Researcher: The target is an excisionase-family DNA binding domain-containing protein from Tsukamurella: MTTTQTNPSTTSDIDELRSRAAISIPRAGEILGISRANAYSLADRGELPSIALGGRRLVPTAALRAMLGVEA

The starting nanobody, numbered sequentially along its chain, is: EVQLVESGGGVVQPGGSLRLSCAASGSTISGKLMAWYRQAPGKQRELVALIGIDNNTKSADSVKGRFTISRVNAKDTVYLQMNSLRPEDTALYYCYMNPALSRERPGYWGQGTLVTVSS

Predicted complex (target, then binder):
């Protein structure tokens, strides 16, 4: 994959949420249409769920699918 | 109770345009994630476009450059402008709102508005 990631696309976002168990806080923000700063703020307040893994905080993709209404 | 009511669907020829509206009642839309989904016969429901709480927008590859999501918070209404319509855009279009990033309640769905693209 040598394609530039300059185009916001829900198609690749949904594929990512189905193929990964967890993603970074900034990436979760991108998928939800939330700024990086706001994504961290929401995670700090517990409004964007996160888990600790290897010294990093990650957002479970199952939670993101539920927020977007993708579950089915 | 929160209700979402879609309108603006109809029959249109290929290459035509439609503008869908989704009026929210029982809640404001300011600061909430709003989205449009569609479901064609025999297919799974597909996310078409979203507008996030910071008003950033995203759309599916299949509609990029043709569909634009927007909202007017003062009217509690979200829109989907659909241009250059194709037969494969034929579907029932649903409005979706996630009222908060809270996990206590699922999002809300409208009843849908039918778009048929046919000559």

Modeller: All structures and outcomes here are computed rather than measured, with each mutation's effect inferred from how a structure prediction model scores the interface.

Researcher: What do the nanobody mutations D54->Y, N56->S and K58->R do in CDR2?

Modeller: They give a far poorer predicted binder, with no reliable pose. Originally, D54 hydrogen-bonds to target S35 and N38, N56 rests against target G33, and K58 forms a salt bridge with target D13. Bulky tyrosine may disrupt the aspartate's bonds, but no mutation is isolated. The starting sequence remains the template.

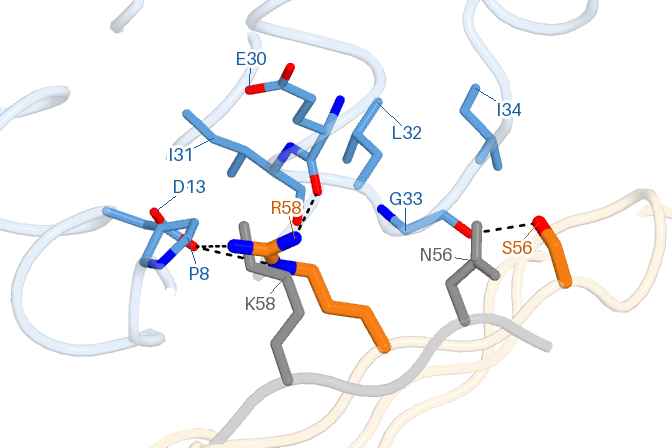
K58->R and N56->S near target D13, E30 and G33, with old side chains gray, new ones orange and target residues blue. The close-ups each come from a single predicted structure, whose polar contacts are dashed; a bond that most other predictions lack is treated as absent in the text.

Researcher: What about G107->S in CDR3?

Modeller: The score is about the same, so the template stays. Neither residue touches the target consistently, and a new contact between binder D54 and target N38 brings no evident benefit.

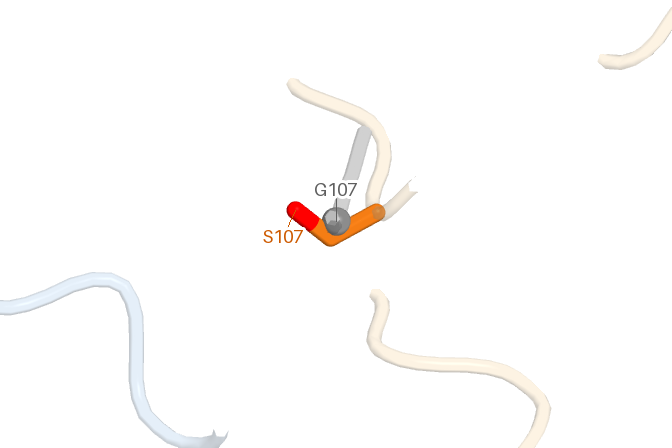
G107->S, with no target residue close enough to draw.

Researcher: And S59->N in CDR2, with A100->I and R105->H in CDR3?

Modeller: This candidate is a better predicted binder and becomes the template. Previously, neither CDR3 position held a steady contact. Now both lie against target M67, and H105 hydrogen-bonds to the backbone of target E47. N59 keeps its backbone pairing with target T10 and adds another bond there. Covering the hydrophobic methionine plausibly helps, though the mutations arrive together.

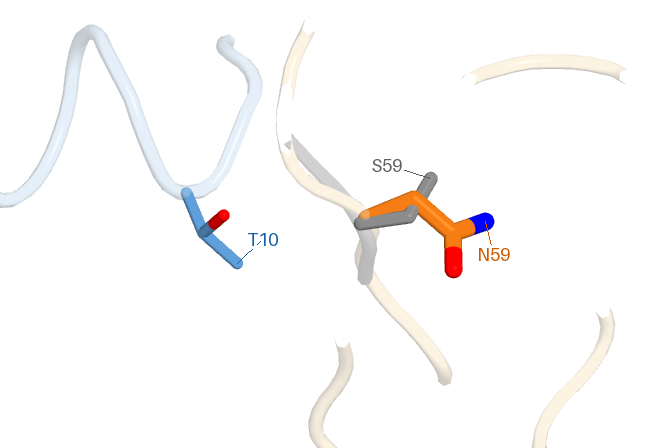
S59->N beside target T10.

Researcher: How does R103->K in CDR3 fare?

Modeller: It scores level with the template and is not kept. Arginine hydrogen-bonds to the backbone of target R45 and touches target G46 and E47. Lysine loses these contacts, but a new bond from binder S102 to the backbone of target G46 may compensate.

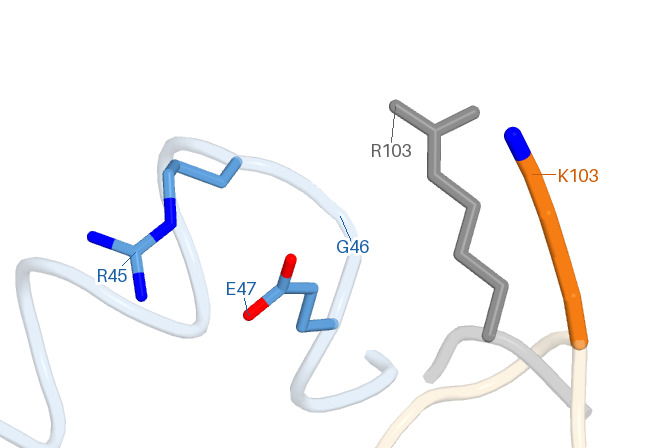
R103->K near target R45, G46 and E47.

Researcher: What happens with S30->R in CDR1, N59->S, and S102->T in CDR3?

Modeller: Predicted binding hardly changes, and the template stands. The contacts agree: binder position 30 has no steady partner, S59 keeps the bonds to target T10, and T102, like serine, only grazes target E47.

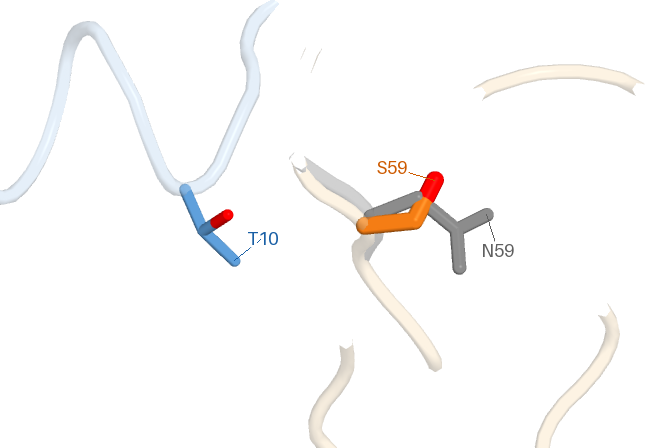
N59->S beside target T10.

Researcher: And D54->F with the CDR3 mutation L101->Y?

Modeller: The pair is far inferior by the score and is dropped. No dependable pose emerges. In the template, L101 leans on target E47, while D54 bonds to target S35 and N38, which a phenylalanine side chain cannot do. Both aromatic replacements of D54 accompany an uncertain pose, suggesting a need for a small polar residue, though neither occurs alone.

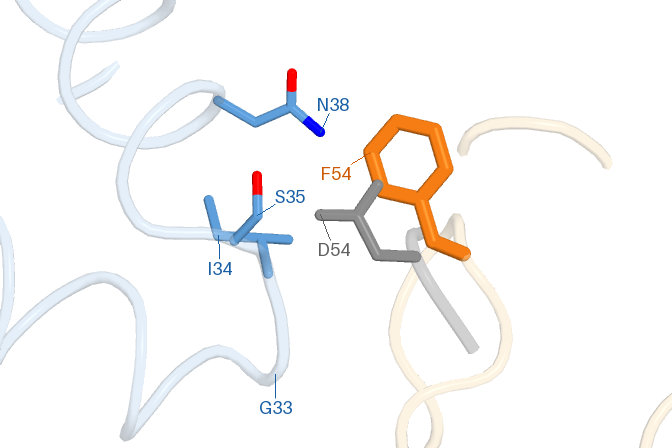
D54->F near target I34, S35 and N38.

Researcher: What does L101->A do alone?

Modeller: It yields a better predicted binder, which becomes the template. Leucine presses against target E47, whereas alanine just brushes target L42 and E47. Withdrawing a large hydrophobic group from a charged residue may help, or the loop may simply settle more easily.

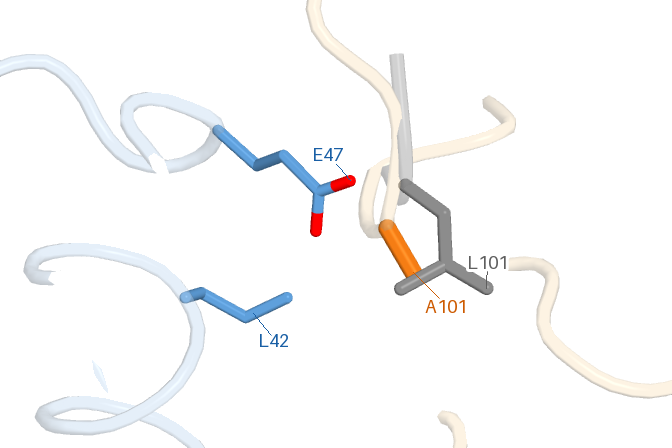
L101->A near target L42 and E47.

Researcher: How about N59->S with H105->G?

Modeller: That candidate is inferior by the score, so the template holds. Glycine gives up the histidine's bond to the backbone of target E47 and its packing against target P49 and M67. S59 retains the backbone pairing with target T10 but loses the additional bond.

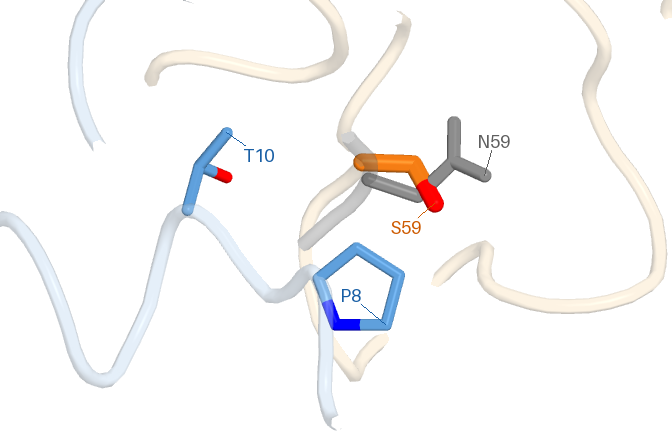
N59->S near target P8 and T10.

Researcher: And N59->S by itself?

Modeller: It is about even with the template and is not adopted. Serine makes the same bonds to target T10, through its own backbone, which may explain why the side chain matters little. This points to H105->G as the likely cost in the previous candidate.

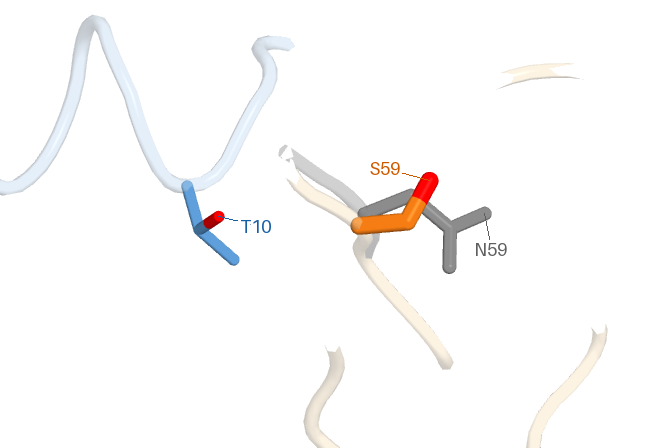
N59->S beside target T10.

Researcher: What if G31->D in CDR1 accompanies N59->S?

Modeller: The result is superior by the score, and both mutations enter the template. S59 keeps its bonds to target T10 and is neutral alone, so D31 probably supplies the gain. Yet, like glycine, it has no steady target contact. Binder K58 newly touches target I31, but the contacts offer no direct explanation.

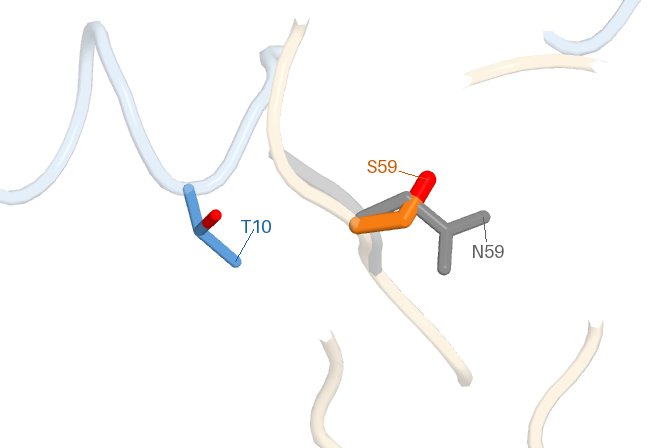
N59->S next to target T10.

Researcher: What does G52->Q do in CDR2?

Modeller: It makes a far poorer predicted binder and is discarded. Glycine skims target L32, G33 and I34. Glutamine packs against target L32 and G33 and bonds to the backbone of target E30 and I31, but binder D54 loses its hold on target I34 and S35. The larger side chain seems to displace contacts worth more than those it adds.

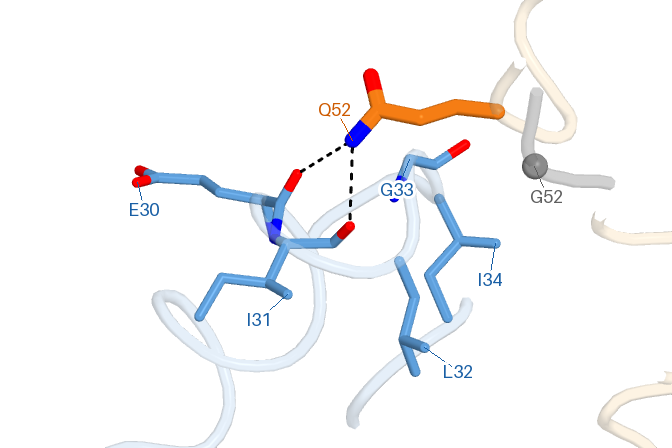
G52->Q beside target residues E30 through I34.

Researcher: And S30->R, A101->S and S102->T together?

Modeller: By the score they are inferior, and none is kept. Binder position 30 still lacks a steady contact, 101 still grazes target L42 and E47, and 102 still grazes target E47. Binder K58 loses contact with target I31, but the mutated sites themselves explain little.

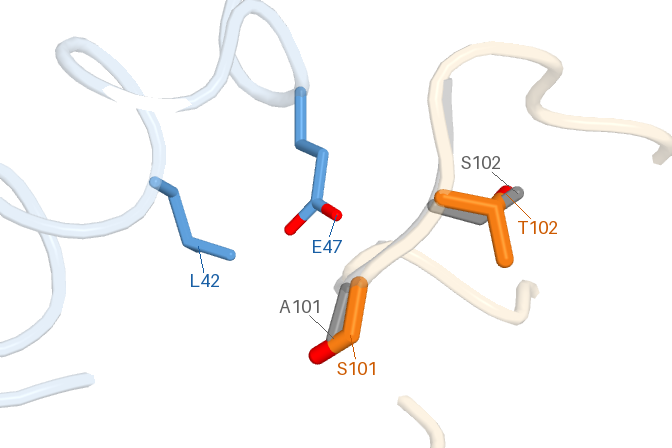
A101->S and S102->T near target L42 and E47.

Researcher: What about L33->V in CDR1, with L50->T and N56->S in CDR2?

Modeller: This is a far poorer predicted binder that cannot be placed with confidence, so the template stays. L33, L50 and N56 normally rest on target L32, T10 and G33, respectively. Shortening them all may leave gaps, though their separate effects are unknown.

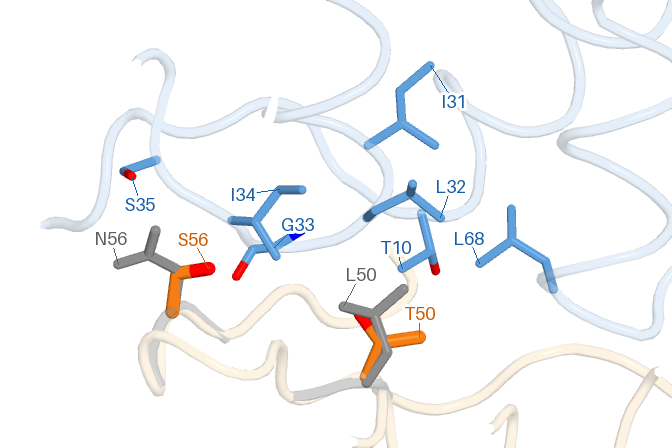
L50->T and N56->S near target T10, L32 and G33, with the variant laid onto the template's pose.

Researcher: How does A101->S fare alone?

Modeller: It is inferior by the score, and alanine stays. Serine still brushes target E47 but no longer target L42. Binder R103 loses its bond to target R45, and binder H105 loses target E47 and M67. Even an added hydroxyl may therefore shift neighbouring parts of CDR3.

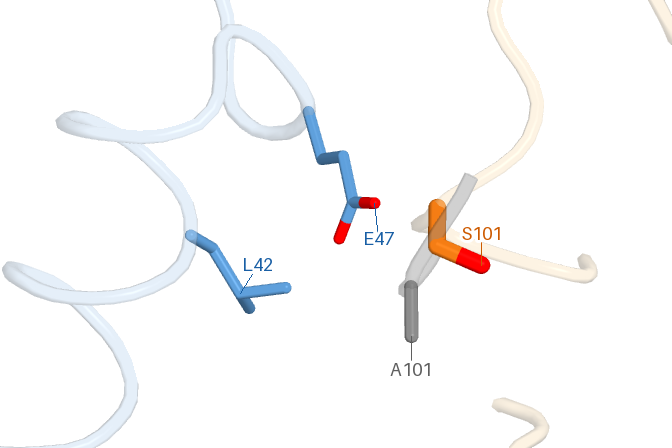
A101->S near target L42 and E47.

Researcher: And K58->R with the CDR3 mutations Y96->H and A101->Y?

Modeller: The candidate is far inferior by the score and is set aside. Y96 packs along target M67, L68 and G69 and bonds to the backbone there, whereas histidine scarcely reaches them. Y101 puts bulk back against target E47, and binder contacts with target T10 and R45 are lost elsewhere. R58 keeps the salt bridge to target D13, so the CDR3 mutations are likelier causes, though neither is isolated.

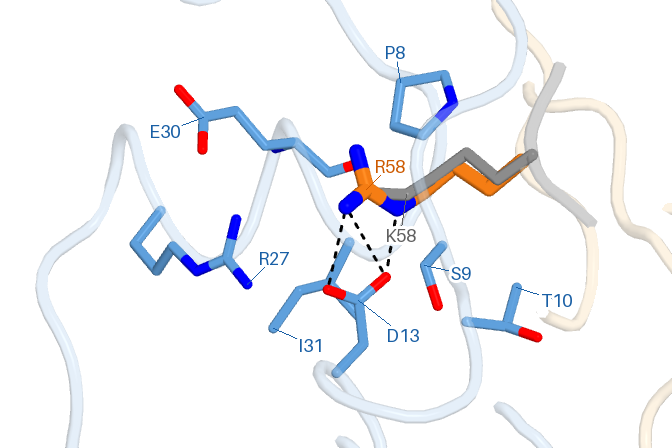
K58->R near target D13, R27, E30 and I31.

Researcher: What about just A101->S and S102->T?

Modeller: They produce a far poorer predicted binder and are not retained. Both positions still graze target E47, but binder K58 loses target I31 and binder R103 loses its bond to target R45. The contacts do not clearly explain why the drop exceeds that of A101->S alone.

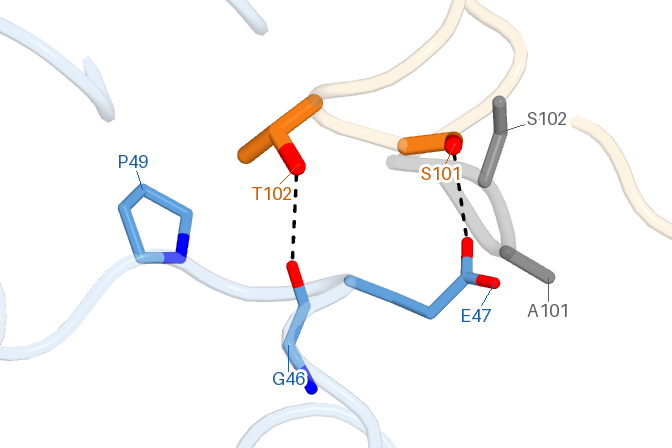
A101->S and S102->T near target G46, E47 and P49, with the old binder laid onto the new pose.

Researcher: What does E104->R do in CDR3?

Modeller: It is inferior by the score, leaving the template unchanged. Neither side chain contacts the target steadily, but binder R103 and H105 lose their bonds to the backbone of target R45 and E47. Reversing the charge between them may reshape the loop.

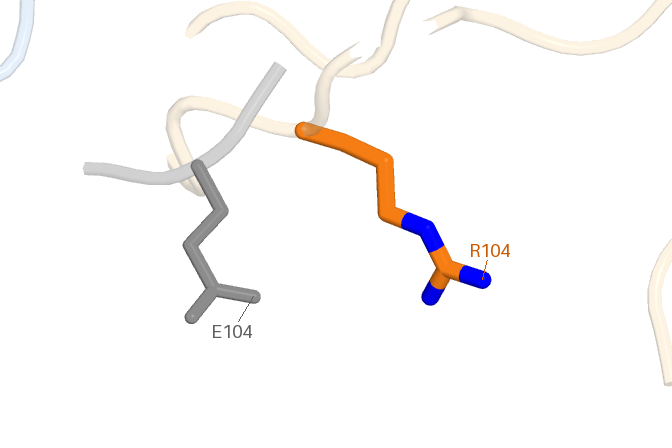
E104->R, with no target residue close enough to draw.

Researcher: Which design is best overall?

Modeller: The template carrying G31->D, A100->I, L101->A and R105->H, with position 59 back to serine. It is a far better predicted binder than the start, with a confidently modelled interface: EVQLVESGGGVVQPGGSLRLSCAASGSTISDKLMAWYRQAPGKQRELVALIGIDNNTKSADSVKGRFTISRVNAKDTVYLQMNSLRPEDTALYYCYMNPIASREHPGYWGQGTLVTVSS

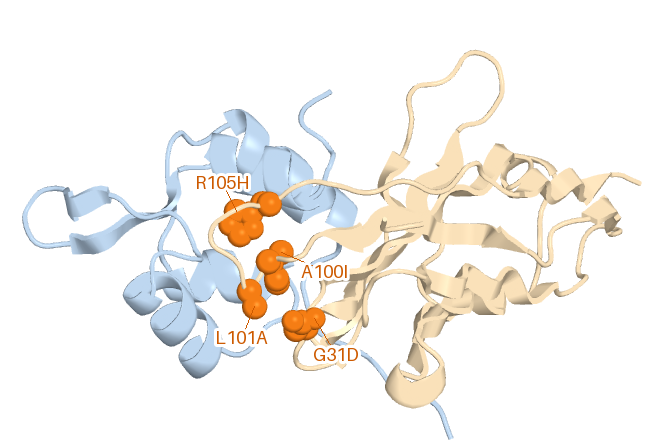
The final complex, with the target pale blue, the binder pale orange and side chains that differ from the start as orange spheres.

Researcher: What does this target want from a binder?

Modeller: The predictions favor hydrophobic packing and backbone hydrogen bonds around target M67 to G69, supplied by binder Y37, Y96, N98, I100 and W109. Binder H105 links target M67 and E47, and alanine is preferred to leucine or serine at binder position 101. Aspartate appears favored at binder position 31, for unclear reasons.

Along target L32 to N38, they favor packing from binder L33, I53 and N56, a tiny G52, and a hydrogen-bonding D54. Binder K58 offers positive charge to target D13, while binder L47, L50 and residues 59 to 61 hold the region around target T10, with serine or asparagine serving at 59.

They disfavor bulk at binder position 52 and arginine at 104. On the less certain evidence of combined mutations, they also discourage aromatics at 54 and shorter side chains at 33, 50, 56, 96 and 105.